Engineer: The target is a class F sortase from Nocardioides gansuensis, possibly just one domain, and the design is a 63-residue minibinder.

Target: MSRGTPARVEGPTQALDPAGSPTVAASPSSRSFGPPLVSSGPRHHLPAGPPLHVAVPSLGLAAHVVPVSADGRTLNPPGDPGVLGWWVGGAWAGAGRGSALVTGHTVHAGGGALDDLERIRPGAQVQVRTTRGQIDYVVTDVAVLGKEEIARRAPELFSQEVAGRLVLVTCEDWDGEGYRSNVVVTARPRR

Starting binder: MSEFVYMAEITDSETGEVYAYFAFKTKNGNYFIIVSDEDGKKTILNLSKEDFDKIVAELKKLQ

Predicted starting complex, target first:
Amino acid sequence: MSRGTPARVEGPTQALDPAGSPTVAASPSSRSFGPPLVSSGPRHHLPAGPPLHVAVPSLGLAAHVVPVSADGRTLNPPGDPGVLGWWVGGAWAGAGRGSALVTGHTVHAGGGALDDLERIRPGAQVQVRTTRGQIDYVVTDVAVLGKEEIARRAPELFSQEVAGRLVLVTCEDWDGEGYRSNVVVTARPRR
Amino acid sequence: MSEFVYMAEITDSETGEVYAYFAFKTKNGNYFIIVSDEDGKKTILNLSKEDFDKIVAELKKLQ
């Protein structure tokens, strides 16, 4: 029997309740809040779902994905640096609207799931597996940003009011040295 | 930091709608539960440990 407990290797993550997403319990049979801005995708029949695995063949990158919640406005990857985190408040992979936000560590000594992400180029393939199948994405944008710039551009970079896309983002890892830039990769399903 | 505990994919047997269920345990020992669908609709419950245990106990009676 394998050891199923995910290991956490990073220092403490902040625990915040999800107060930034106030909840009104809605009847399951009531069906939309206002006009359907973001819910009905176009004519895709992608195998949409929460992402379970991400691969970037050009980088030899492959990692499992687990769901994560935000602490206030902060999205932290899982404690295991080799595992990615998908924000449960964002879109499913393959959804017709919104950003599926997947975050991961970089680690100077190695072992971070996104260690080589900054080497990705537009046009590269990203493969995401859900319970329904595989979605092939093509990278459309790569940005290497400092903390101030990512904060300034966050509404654009992580918007949920966009055509369906995948966003991979490195989480800044502290290893006793200075701060590092974040890499933000945007990808869209390949037609 | 809330700790991820469990996820399931659930299909409503009457409508065929697919939902993803996720549960997190908060540092206070309470639970954050979110259910989402492909259209981006989300339902969130913040449950005390006491209410969570009660719901689990009642659901086990259905087995």

What is the site like?

Analyst: It is mostly loops and strands, including the target's Pro50, Pro67, Trp86, Val88 and Trp92, and the binder faces it with a four-stranded sheet. All structures and outcomes here are computed predictions, with no experimental measurement behind them.

Engineer: The first substitution is Lys27→Glu, in a binder loop that makes no steady contact with the target. What happens?

Analyst: The variant ranks far below the start, and no reliable complex is predicted. The target's Asp71 is in the vicinity, so charge repulsion is possible, though the contacts offer no explanation.

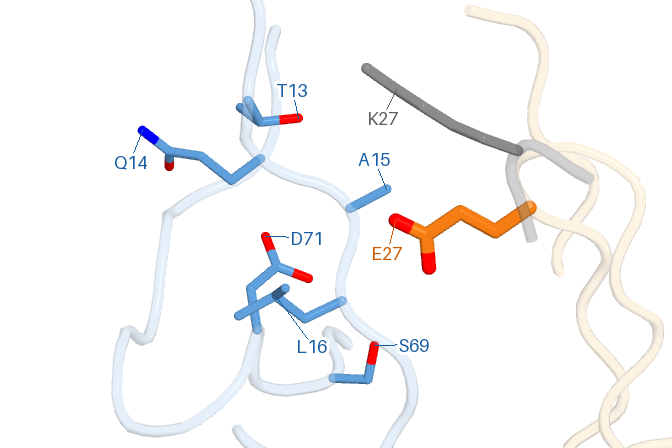
Lys27→Glu overlaid on the earlier pose near the target's Ser69 and Asp71, with the old side chain gray, the new one orange and target residues blue. Only one of the repeated predictions is pictured each time, with dashes for its possible hydrogen bonds; only those that persist from model to model count as bonds in the text.

Engineer: The binder's Phe22, on strand 2, nestles among the target's Pro50, Pro67, Trp86 and Val88. What about Phe22→Tyr?

Analyst: It scores below the start, with an uncertain placement. The added hydroxyl probably finds little room or no hydrogen-bond partner in that nonpolar pocket.

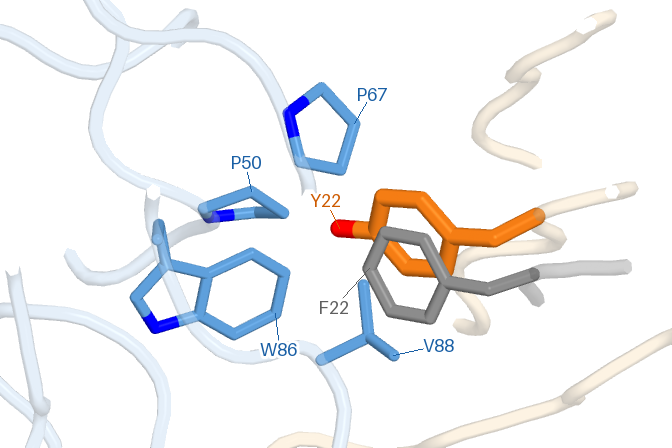
Phe22→Tyr amid the target's Pro50, Pro67, Trp86 and Val88.

Engineer: And Phe22→Ile, in the same pocket?

Analyst: That ranks far lower, again without a dependable pose. Isoleucine is hydrophobic but shorter and branched. Together, the two variants suggest that the pocket favors a flat, wholly nonpolar ring.

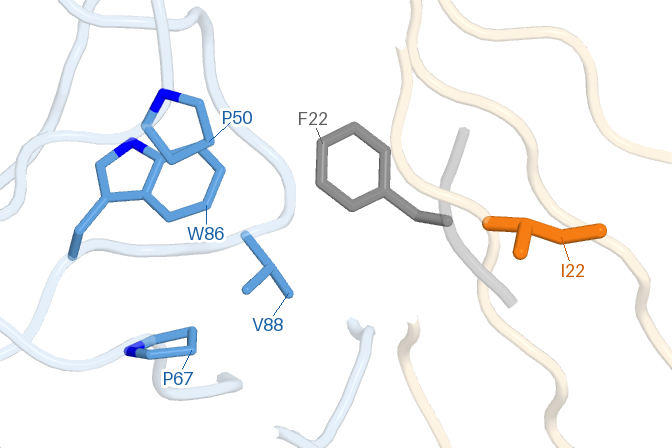
Phe22→Ile with the target's Pro50, Pro67, Trp86 and Val88.

Engineer: On the same strand, the binder's Ala20 rests against the target's Pro50 and Trp92. How does Ala20→Leu fare?

Analyst: It ranks lower, and its docking is unresolved. Leucine may be too bulky where the sheet lies close to those rings.

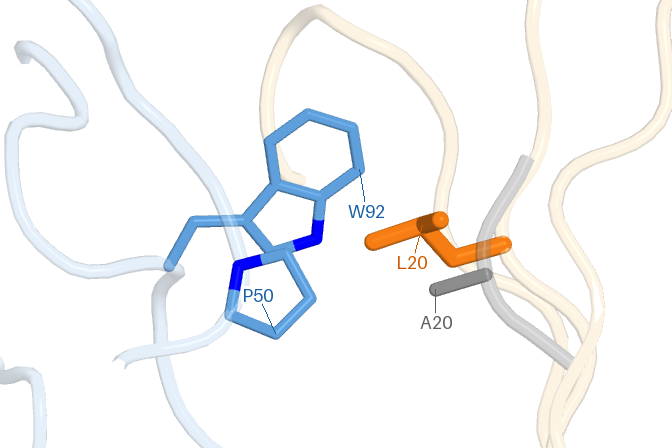
Ala20→Leu beside the target's Pro50 and Trp92.

Engineer: Lys41→Asp changes a residue on the binder's strand 4 with no lasting target contact. What follows?

Analyst: The variant scores far below the start and has no trustworthy pose. Contacts don't explain it, but the charge reversal could matter, and aspartate is poorly suited to strands.

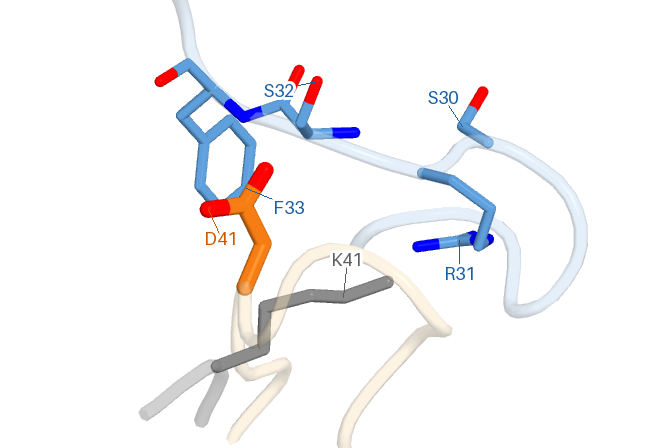
Lys41→Asp superimposed on the earlier pose, near the target's Ser30, Arg31 and Phe33.

Engineer: Its neighbor Lys42 lies against the target's Gly89 and hydrogen-bonds to that backbone. What does Lys42→Glu do?

Analyst: It ranks much lower, with no clear binding mode. Lysine can donate hydrogen bonds to backbone carbonyls, whereas glutamate cannot and would probably be repelled.

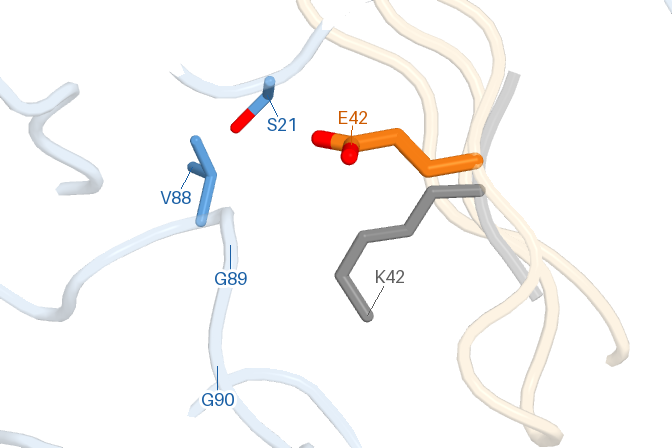
Lys42→Glu set onto the earlier pose by the target's Val88, Gly89 and Gly90.

Engineer: How about Asp39→Trp, at a binder loop position without a steady target partner?

Analyst: It ranks about level with the start, which stays the running best. The binder repositions, the tryptophan grazes the target's Gly41 and Pro42, and the binder's Glu38 loses the target's Ala48. Such glancing contact apparently adds little.

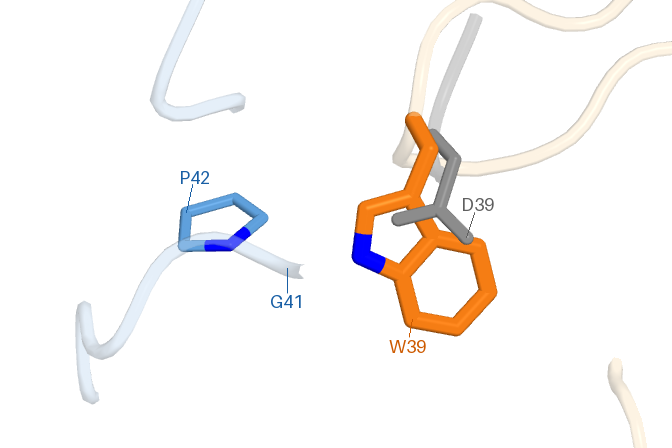
Asp39→Trp near the target's Gly41 and Pro42, with the old binder overlaid on the new pose.

Engineer: The binder's Ile34, on strand 3, leans on the target's Val88. What comes of Ile34→Lys?

Analyst: The variant falls far below the start and cannot be placed with confidence. It likely trades a hydrophobic contact for a charge that is costly to bury.

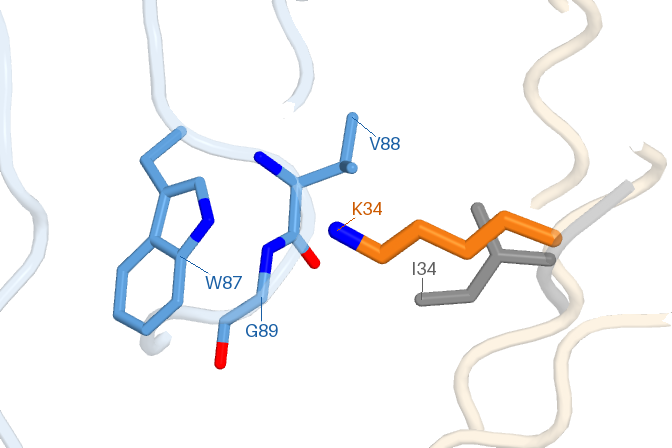
Ile34→Lys laid onto the earlier pose, by the target's Trp87, Val88 and Gly89.

Engineer: Val18→Thr alters a residue on the binder's strand 2 that lies against the target's Arg132. Where does it rank?

Analyst: It roughly ties with the start and isn't kept. In an adjusted pose, threonine only brushes the target's Trp92 and Arg132. It has nearly valine's shape, which may be enough here.

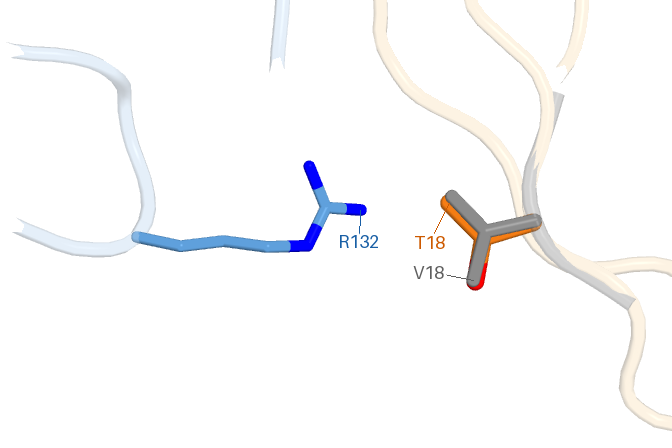
Val18→Thr beside the target's Arg132, with the old binder superimposed on the new pose.

Engineer: Back at the binder's Lys41, which lacks a steady contact, what about Lys41→Asn?

Analyst: It scores below the start, less severely than aspartate, and its placement is also doubtful. Both replacements remove a positive charge and suit strands poorly, while aspartate also adds a negative charge. That could explain their order.

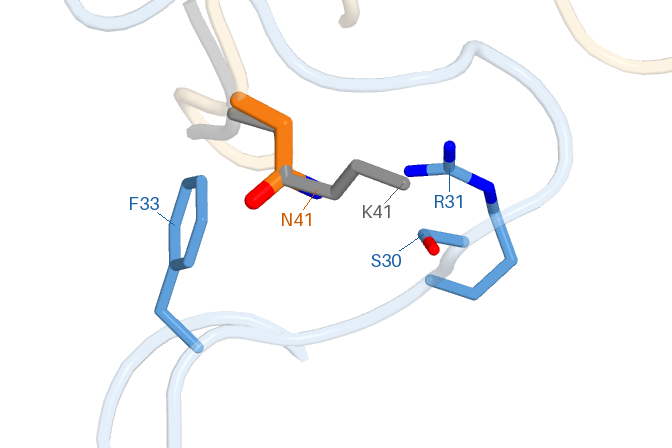
Lys41→Asn overlaid on the earlier pose, near the target's Ser30, Arg31 and Phe33.

Engineer: The binder's Asn30, on strand 3, has no regular target contact either. What does Asn30→Lys give?

Analyst: It ranks higher and becomes the running best. The lysine finds no steady partner, but the binder resettles, and its Lys42 gains a hydrogen bond to the target's Gly90 backbone. The binder's Met7, Ala20 and Glu38 lose the target's Pro67, Pro50 and Ala48, respectively. The benefit seems indirect, perhaps through charge.

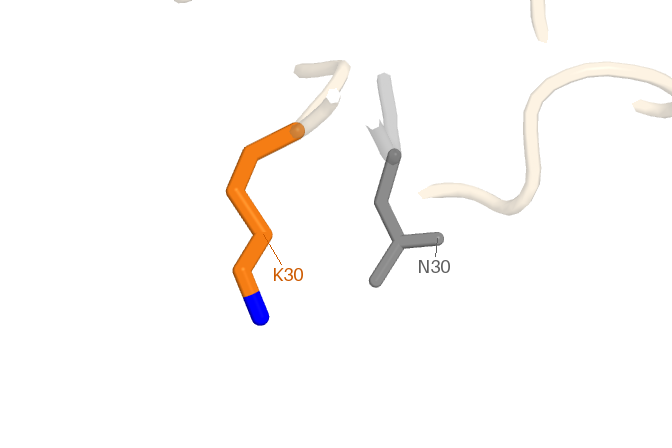
Asn30→Lys, with no target residue near enough to draw.

Engineer: On that design, Met1→Asn replaces the binder's first residue, which touches the target's Asn76. How does it compare?

Analyst: It scores above the running best and is carried forward. Asparagine holds no steady contact, the pose moves, and the binder's Glu38 regains the target's Ala48. A polar residue may suit this loose end better.

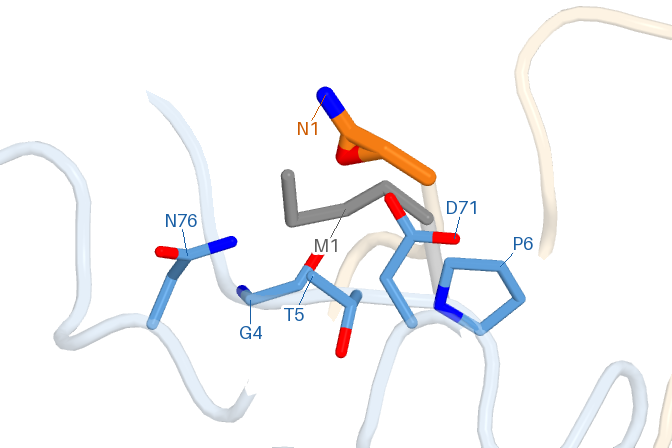
Met1→Asn with the target's Pro6, Asp71 and Asn76.

Engineer: And Glu17→Asp, on the binder's strand 2, where glutamate makes no stable target contact?

Analyst: The ranking is essentially unchanged, so glutamate stays. Although the binder moves, aspartate has no partner either, and keeping the charge probably makes this a mild change.

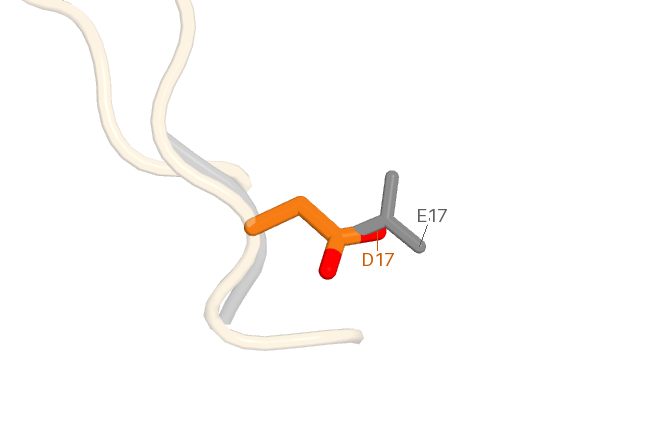
Glu17→Asp with the old binder laid onto the new pose and no target residue close enough to show.

Engineer: In the running best, Met7 on strand 1 sits against the target's Pro50. What about Met7→Phe?

Analyst: It ranks far lower, leaving no credible pose. A rigid ring may not fit where flexible methionine can bend between the target's Pro50, Leu52 and Pro67.

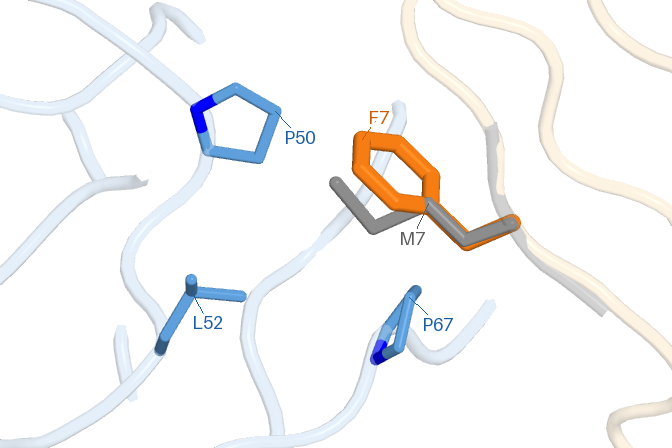
Met7→Phe placed on the earlier pose, among the target's Pro50, Leu52 and Pro67.

Engineer: The binder's Asp37, on strand 3, just skims the target's Trp92. How does Asp37→Thr do?

Analyst: It scores above the running best and is kept. The binder's placement changes, yet threonine still only skims that tryptophan, so this contact explains little. Threonine's preference for strands, or the loss of a negative charge, may help.

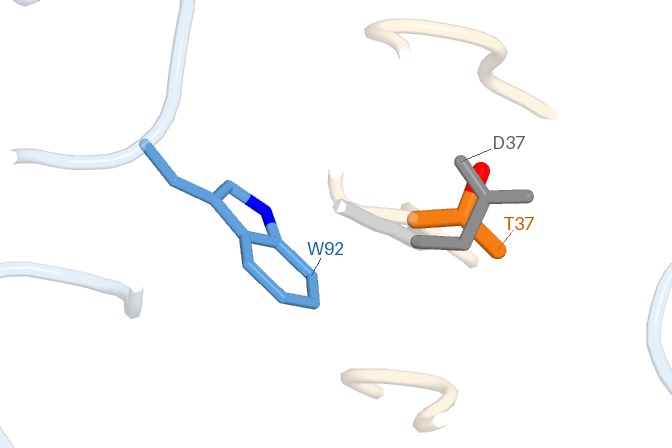
Asp37→Thr next to the target's Trp92.

Engineer: Which design is best overall?

Analyst: The one combining Asn30→Lys, Met1→Asn and Asp37→Thr. It ranks far above the start, and its interface is predicted with confidence.

Final binder: NSEFVYMAEITDSETGEVYAYFAFKTKNGKYFIIVSTEDGKKTILNLSKEDFDKIVAELKKLQ

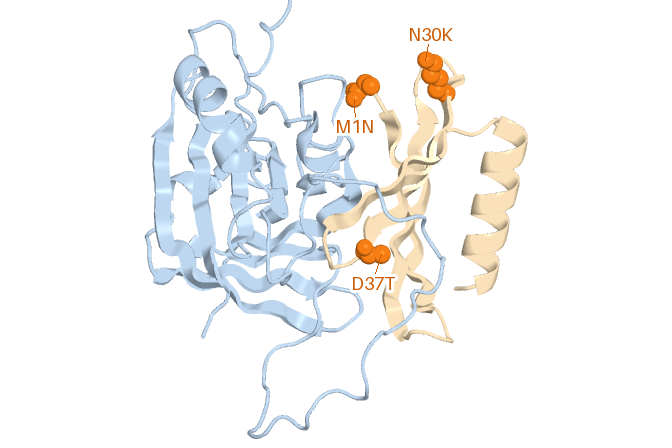
The final complex, with the target pale blue, the binder pale orange and side chains that differ from the start as orange spheres.

Engineer: So what does this target want from a binder?

Analyst: The predictions favor a hydrophobic sheet face, with the binder's Phe22 ring in the pocket formed by the target's Pro50, Pro67, Trp86 and Val88. Around it they favor flexible Met7, small Ala20 against the target's Trp92, nonpolar Ile34 against Val88, and Lys42 donating hydrogen bonds to the Val88 and Gly90 backbone. The binder's Phe4, Glu9, Tyr19, Phe24 and Ser36 also form modelled contacts, but no variant tests them.

Elsewhere on the binder, they favor lysine at 27, 30 and 41, asparagine at 1 and threonine at 37. Charge may contribute, though removing it at Asp39 brings no gain. They disfavor turning Lys27, Lys41 or Lys42 acidic, adding bulk at 7 or 20, putting a charge at 34, and replacing Phe22 with tyrosine or isoleucine.